# Mutating a nanobody against a Campylobacter HTH arsR-type domain-containing protein

Target sequence: MTELAREIFAQILGEKKMEIILFLAQNADENGFITVKISDICERTDASKPTVTQTIKLLENRKIFERVKNGIYRFKNLKELEKK

Starting nanobody, numbered sequentially: EVQLVESGGGLVQAGGSLRLFCAASGFTEPVKFMAWLRQAPGKRREWVAYITDSGRPGYADSVRDRFTISRDNAKNTVSLQMNSLKPEDTAIYFCAADTNADTTSDDDSGGDLHWGQGTQVTVSS

The predicted pose of the binder on its target:
């Protein structure tokens, strides 16, 4: 990701939401699954619970991310979302 | 005491099949979520498949067409049918279970996953 692109996304999302998304992406396994509690995300990103939950909801609304159950999330294959 | 015991692992040739079994005991509440994860040498543990108490399964993309998860709620067992095995499927396979399947966005109320000791699956080329 280029420095300019990162800066643009930080302006759109806010710096803390960007950090939360990057944390989730870094902690995903080879199949896109993330096992993490909301409280652990708050601690690791130094973010408030509302900021973390808002960020997760933003991701869920975009179909590139799903909640399997509380504490287990998944980044989905983006190619399955291409319907042009 | 909660216990999860895996069985059915072994050595198999590429293209072969294995069926893993996991028995859960000692839970004081109904088990609502069961899963299989795996860990290959030198790699982090990764999710393979899960199944809810309603029987709705989910799969890693790499195994979706080859592996089938199923459960028996009366016996608190889950199985994983693994077909068309590849050397990259070589790993210790772990059973996991939880009494909570809650999906609400604002809640850490899910219990911690309970884990088994694992069963080795080795797929030779």

All structures and changes in binding described here are computed predictions, with no measurement to confirm them.

## Y50K+D102E

Q: The starting nanobody is the first template, the best design so far. Its Y50 (CDR2) rests against target F33 and V68, while D102 (CDR3) touches target N70 and shares a backbone hydrogen bond with it. What does Y50K+D102E do?

A: It is predicted to be very harmful, leaving no reliable binding pose. Lost aromatic packing is a plausible cause, though D102E may contribute.

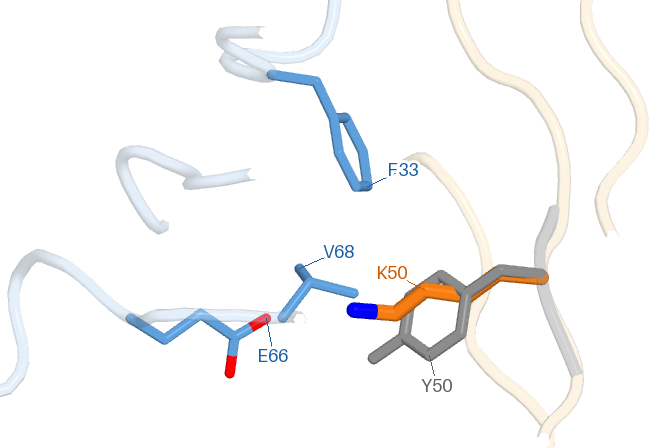
Y50K is overlaid on the template's pose near target F33, E66 and V68, with the old side chain gray, the new one orange and target residues blue. These views use one predicted model apiece and draw its polar contacts as dashes; some don't hold up in repeat predictions, and the text doesn't count them.

## N100W+D102Y+D108F

Q: In CDR3, the backbones of N100 and D102 hydrogen-bond to target K69 and N70, respectively. D108 lies against target K37 and I38 and hydrogen-bonds to I38 and S39. How does N100W+D102Y+D108F fare?

A: This mutant is predicted to be very harmful. No credible complex emerges, perhaps because bulky rings fit poorly into a loop held by polar contacts.

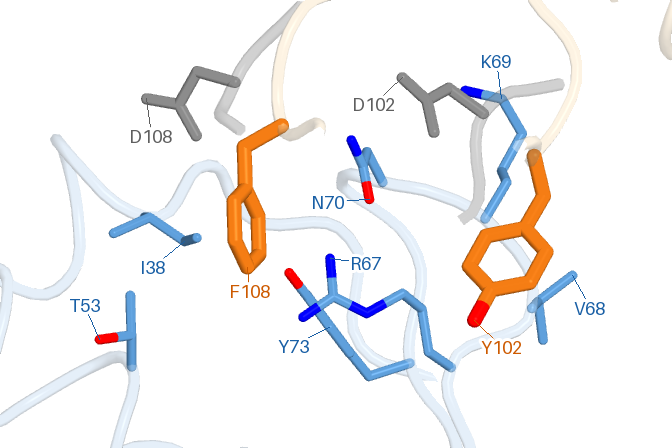
D108F and D102Y are overlaid on the template's pose near target I38, R67, K69 and N70.

## F33P+T104N+D108T

Q: Binder F33 (CDR1) touches target V68, K69 and I72. In CDR3, the T104 backbone bonds to target R67 and N70, and D108 meets target K37 to S39. What follows from F33P+T104N+D108T?

A: The combination is predicted to be very harmful, and its placement is uncertain. Losing the ring, losing the carboxylate or constraining the backbone with proline could each matter.

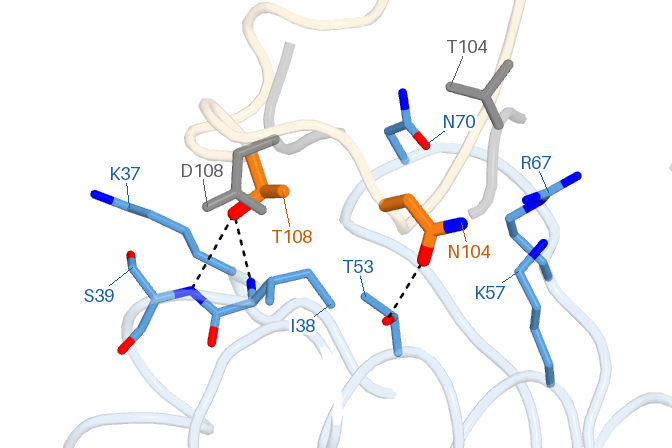
D108T and T104N appear with target K37, I38, S39, R67 and N70.

## S109T

Q: S109 in CDR3 has no lasting contact with the target. Does the extra methyl group of S109T matter?

A: It is predicted to be harmless, with no real gain, so the template stays. T109 also makes no stable contact, which may explain the tolerance, although binder D61 now reaches target N77.

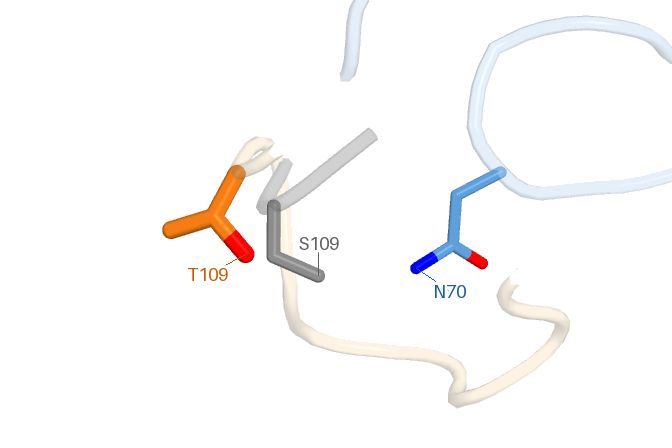
S109T is shown with target N70.

## Y50Q+S105W

Q: Binder Y50 covers target F33 and V68, and the backbone of S105 (CDR3) hydrogen-bonds to target R67. What happens with Y50Q+S105W?

A: The pair is predicted to be very harmful and yields no dependable pose. Glutamine may not replace the ring's packing, and tryptophan may crowd the loop.

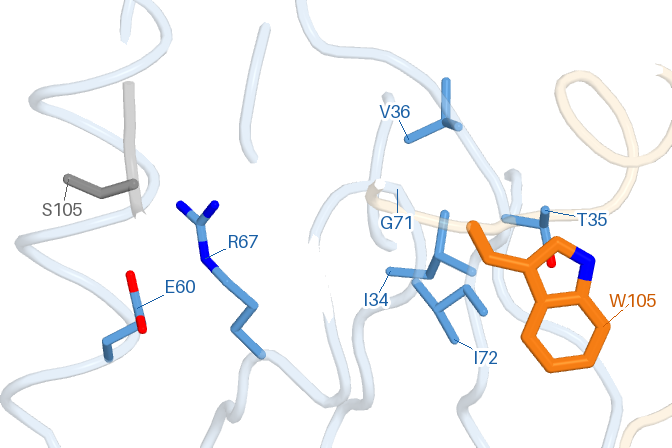
S105W is overlaid on the template's pose near target T35, V36, R67 and I72.

## D98W+D108W

Q: D98 in CDR3 forms a salt bridge with target K69, and binder D108 sits against target K37 to S39. What is the effect of D98W+D108W?

A: It is predicted to be very harmful, with no convincing docked arrangement. Replacing small acids with large rings beside target lysines probably sacrifices both charge pairing and fit.

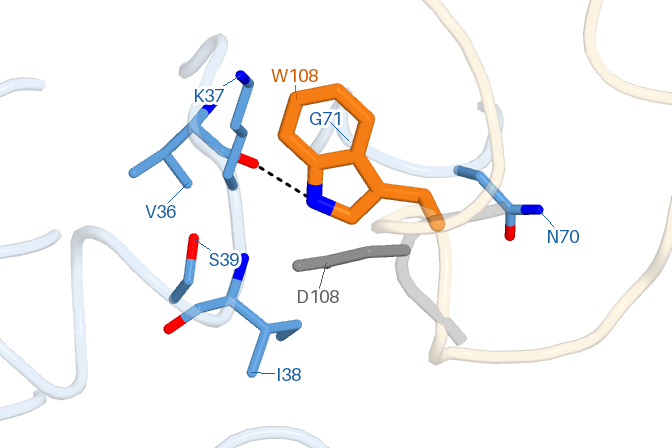
D108W is shown among target K37, I38, S39 and N70.

## G58D+G111S

Q: G58 (CDR2) makes no consistent target contact, and G111 (CDR3) only grazes target K69. What does G58D+G111S bring?

A: This mutant is predicted to be helpful and becomes the template. D58 forms a salt bridge with target R74, despite the nearby negative charge of target E66. S111 hydrogen-bonds to target K69 and the N70 backbone. Both side chains seem to find polar partners that glycine cannot reach, so either may supply the gain.

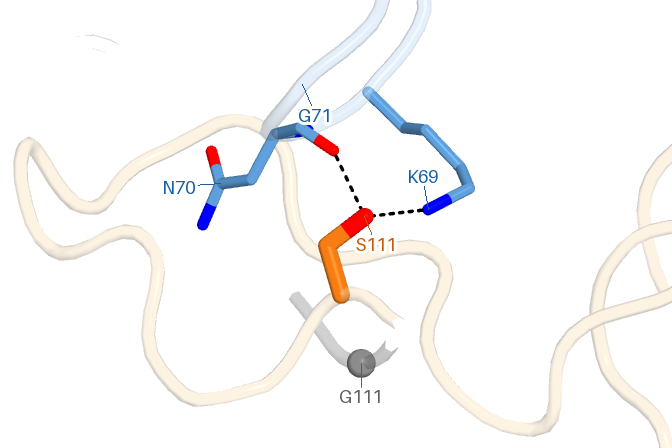
G111S appears beside target K69, N70 and G71.

## D107G+D108R

Q: The backbone of D107 (CDR3) bonds to target N70, and neighbouring D108 contacts target K37 to S39. How does D107G+D108R compare with the template?

A: It is predicted to be very harmful, and no trustworthy pose remains. Arginine may repel target K37, while glycine may loosen the loop.

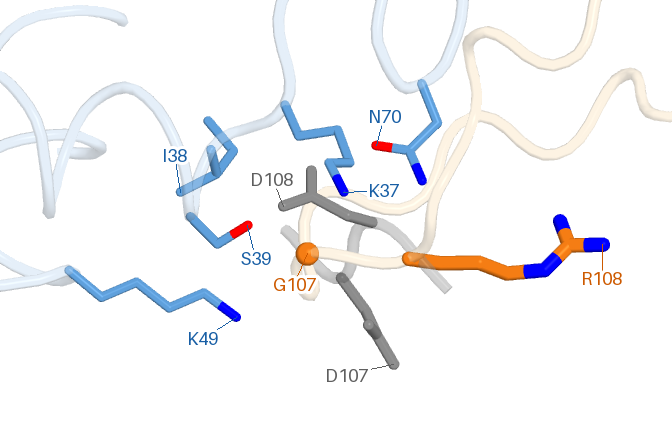
D108R and D107G are shown with target K37, I38, S39, K49 and N70.

## Y50F+S105T

Q: Binder Y50 leans on target F33 and V68, and the binder's S105 backbone bonds to target R67 and N70. What comes of Y50F+S105T?

A: Together they are predicted to be harmful. F50 keeps the packing, and T105 still bonds to both partners, though no longer to N70 through its backbone. Binder D61 loses its salt bridge to target R74, and binder D108 its packing against target I38, suggesting a wider shift in fit.

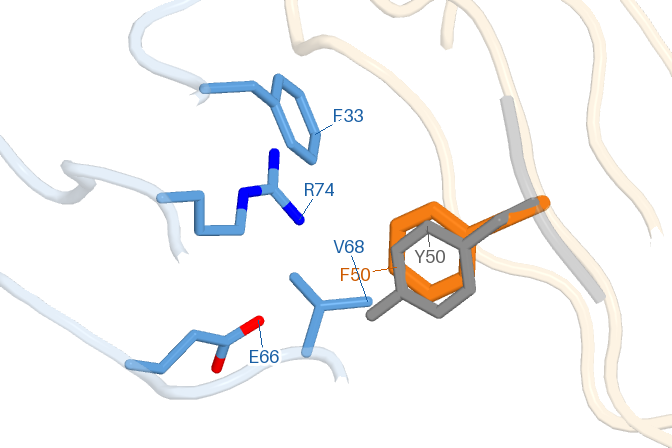
Y50F appears with target F33, E66, V68 and R74.

## D98W+D106F+S111Y

Q: In CDR3, D98 pairs with target K69, and S111 bonds to target K69 and N70. D106 contacts target K49 and T53 and forms a salt bridge with R67. What does D98W+D106F+S111Y do?

A: The set is predicted to be very harmful, and the nanobody cannot be placed reliably. Aromatic residues cannot keep the salt bridges and probably suit this basic surface poorly.

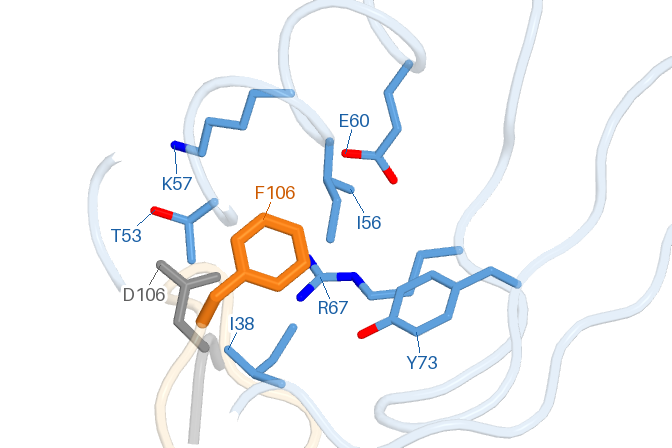
D106F is shown near target T53, I56, K57 and R67.

## Y50F+D108L

Q: Binder Y50 contacts target F33 and V68, while binder D108 packs and hydrogen-bonds along target K37 to S39. How does Y50F+D108L turn out?

A: It is predicted to be very harmful, with no well-defined complex. Y50F+S105T retains a pose, so suspicion falls on D108L, without proof. Leucine resembles aspartate in shape, but its side chain has no charge and accepts no hydrogen bonds.

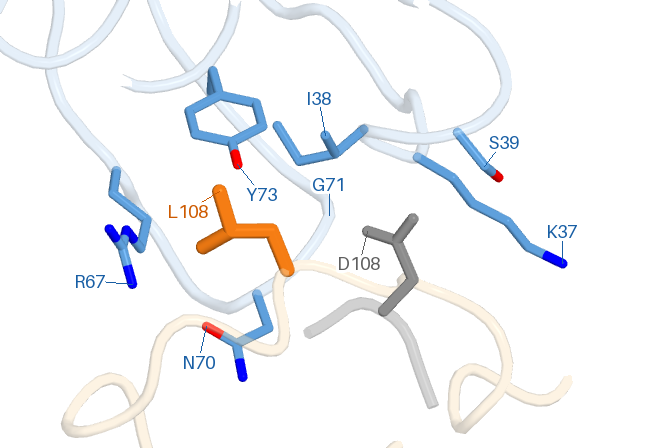
D108L appears among target K37, I38, S39 and N70.

## F33W+D58N+S105T

Q: Binder F33 meets target V68, K69 and I72, binder D58 pairs with target R74, and binder S105 bonds to target R67 and N70. What about F33W+D58N+S105T?

A: These mutations are predicted to be very harmful and leave the pose unresolved. The larger ring, the lost charge or the added branching could be responsible.

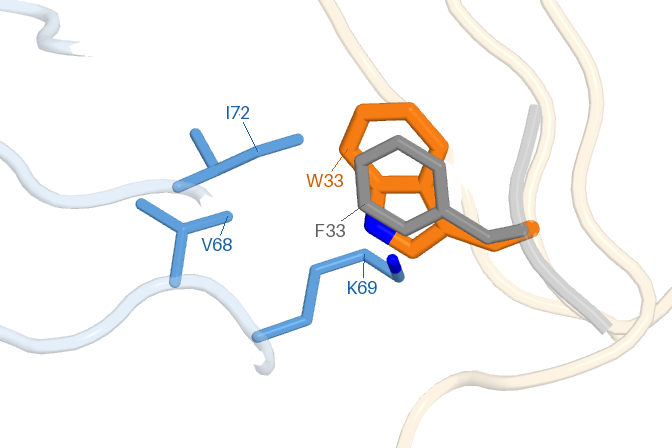
F33W is shown against target V68, K69 and I72.

## T104D

Q: In the current template, T104 of CDR3 only brushes target R67 and N70. What does T104D change?

A: T104D is predicted to be helpful and joins the template. D104 itself scarcely reaches target N70. Binder D108 gains packing against N70 but loses its bonds to target S39, binder D102 stops packing against N70, and the binder's S111 backbone bonds to target K37. The direct contacts do not explain the gain; loop rearrangement or attraction to the basic surface might.

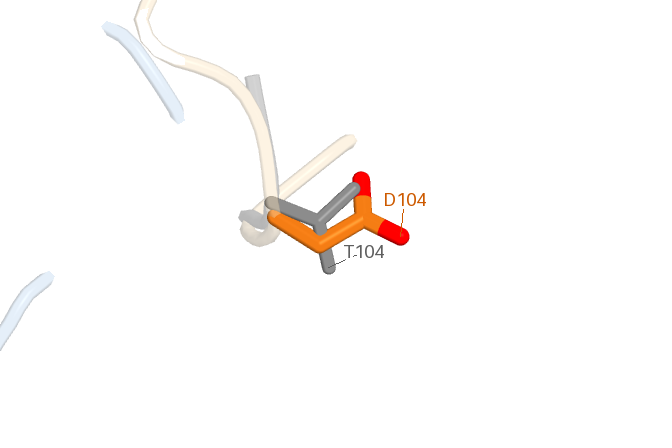
T104D is shown with no target residue close enough to draw.

## T52W+N100E+S111D

Q: T52 (CDR2) has no regular target partner. In CDR3, the N100 backbone bonds to target K69, and S111 to target K37, K69 and N70. How does T52W+N100E+S111D fare?

A: Overall, it is predicted to be harmful. W52 packs against target K69, but E100 hardly touches that lysine and D111 loses the serine's bonds. Binder D58 also loses a salt bridge to target K76. The losses seem to outweigh the gains, which include restored bonds from binder D108 to target S39.

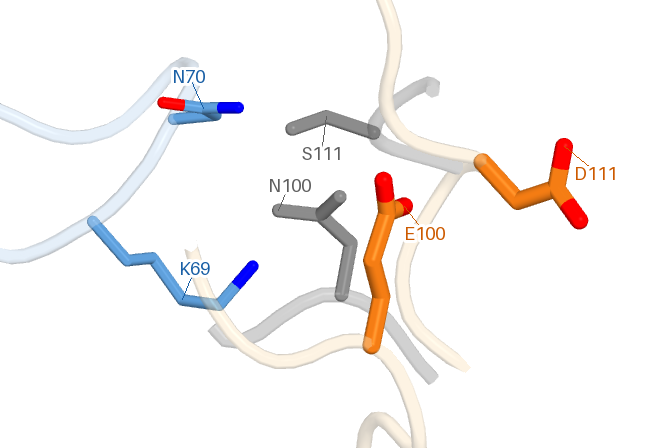
S111D and N100E appear with target K69 and N70.

## F33L+D58E

Q: Binder F33 rests on target V68, K69 and I72, and binder D58 forms salt bridges with target R74 and K76. What results from F33L+D58E?

A: Although both mutations keep their chemical class, the mutant is predicted to be very harmful, with no reliable pose. The ring's flat shape or the acid's exact reach may matter.

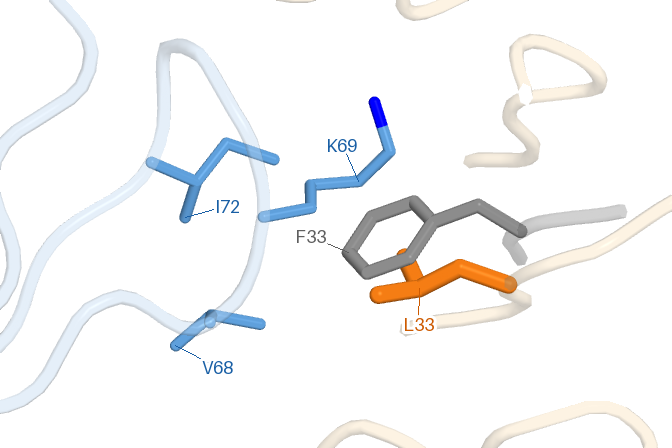
F33L is shown beside target V68, K69 and I72.

## S109Q

Q: S109 in CDR3 now lightly touches target K37. What is the effect of S109Q?

A: The mutation is predicted to be harmful. Q109 finds no stable partner, binder S111 loses its bonds to target K37 and K69, and binder D108 stops packing against target N70. Since threonine is tolerated in the starting design, the longer glutamine may be what disturbs the loop.

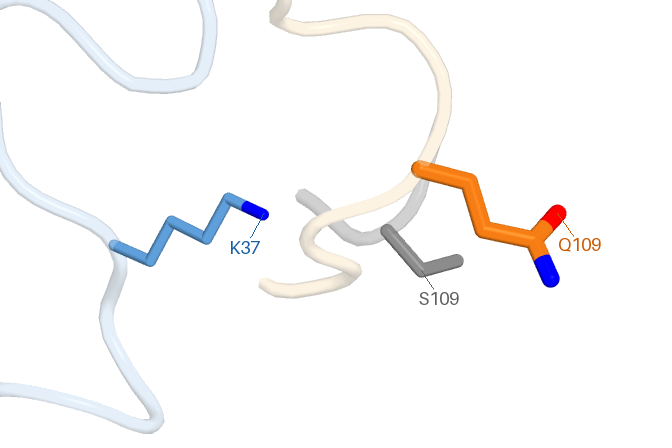
S109Q appears with target K37.

## T52F+P57L+G110A

Q: T52 and P57 in CDR2 and G110 in CDR3 all lack persistent target contacts. What does T52F+P57L+G110A do?

A: It is predicted to be helpful, and all three mutations enter the template. F52 packs against target V68 and K69, while L57 and A110 stay unengaged. Binder R56 gains a bond to the target V68 backbone, although binder F33 leaves V68 and binder D106 loses its salt bridge to target R67. The new ring may explain the gain, but the other mutations could help by shaping their loops.

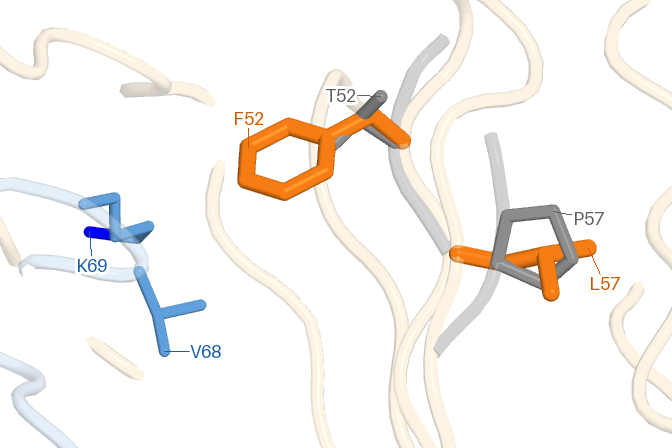
T52F and P57L are shown with target V68 and K69.

## Y50V

Q: Binder Y50 lies against target F33 and V68 and now also hydrogen-bonds to target E66. How does Y50V compare?

A: Valine here is predicted to be harmful. It only skims target V68, apparently too short to replace the ring and its hydroxyl. New contacts from binder R44 to target Q26 and binder D106 to target R67 do not compensate.

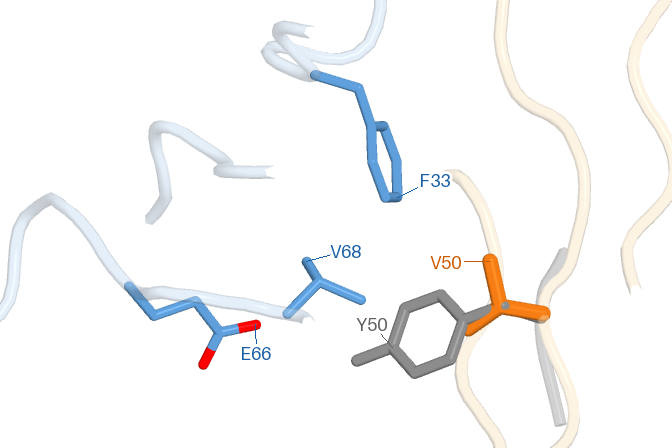
Y50V appears with target F33, E66 and V68.

## F52Y

Q: F52 in CDR2 presses against target V68 and K69. What happens when F52Y adds a hydroxyl?

A: The change is predicted to be very harmful. Y52 hydrogen-bonds to the target V68 backbone but loses the packing. Binder S111 also loses its bonds to target K37 and K69, and binder D108 its packing against target N70. Accommodating the hydroxyl may displace the ring and unsettle CDR3.

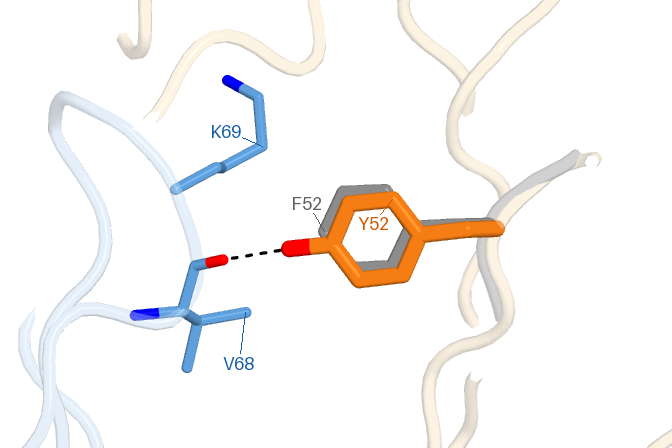
F52Y is shown beside target V68 and K69.

## T52F+P57L+G58D+T104D+G110A+G111S

The best design carries these mutations, which together are predicted to be very helpful relative to the start.

Final sequence: EVQLVESGGGLVQAGGSLRLFCAASGFTEPVKFMAWLRQAPGKRREWVAYIFDSGRLDYADSVRDRFTISRDNAKNTVSLQMNSLKPEDTAIYFCAADTNADTDSDDDSASDLHWGQGTQVTVSS

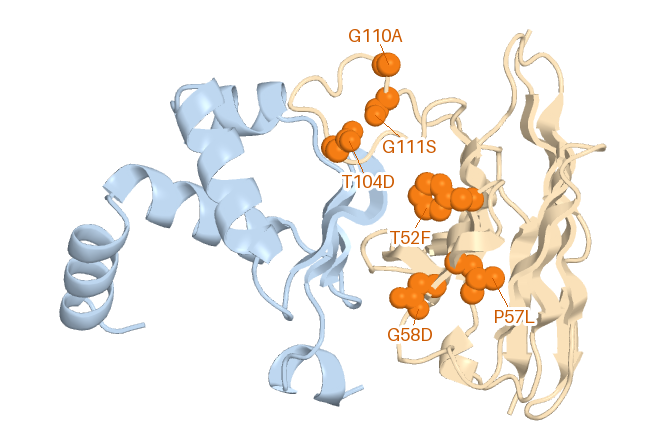
The final complex shows the target in pale blue and the binder in pale orange, with side chains that differ from the start as orange spheres.

## What this target wants from a binder

The predictions favor aromatic packing over target F33, V68, K69 and I72, supplied by binder F33, Y50 and F52. The particular side chain matters: tyrosine is preferred to valine at 50, and phenylalanine to tyrosine at 52. Framework W47 also covers this patch, though no mutant tests it.

Around that patch, they favor short acidic and polar side chains. Binder D58 pairs with target R74 and K76, binder D98 pairs with target K69, and binder D108 fits against target K37, I38 and N70. Binder S111 and the CDR3 backbone add hydrogen bonds, and aspartate is preferred at 104 despite little direct contact.

The predictions argue against swapping CDR3's polar contact residues for bulky ones, placing glutamine at 109, or disturbing the bonds of S111. Every mutant that replaces binder F33, D98 or D108 is predicted to be very harmful, although each carries several mutations, so the importance of any one of these residues remains an inference.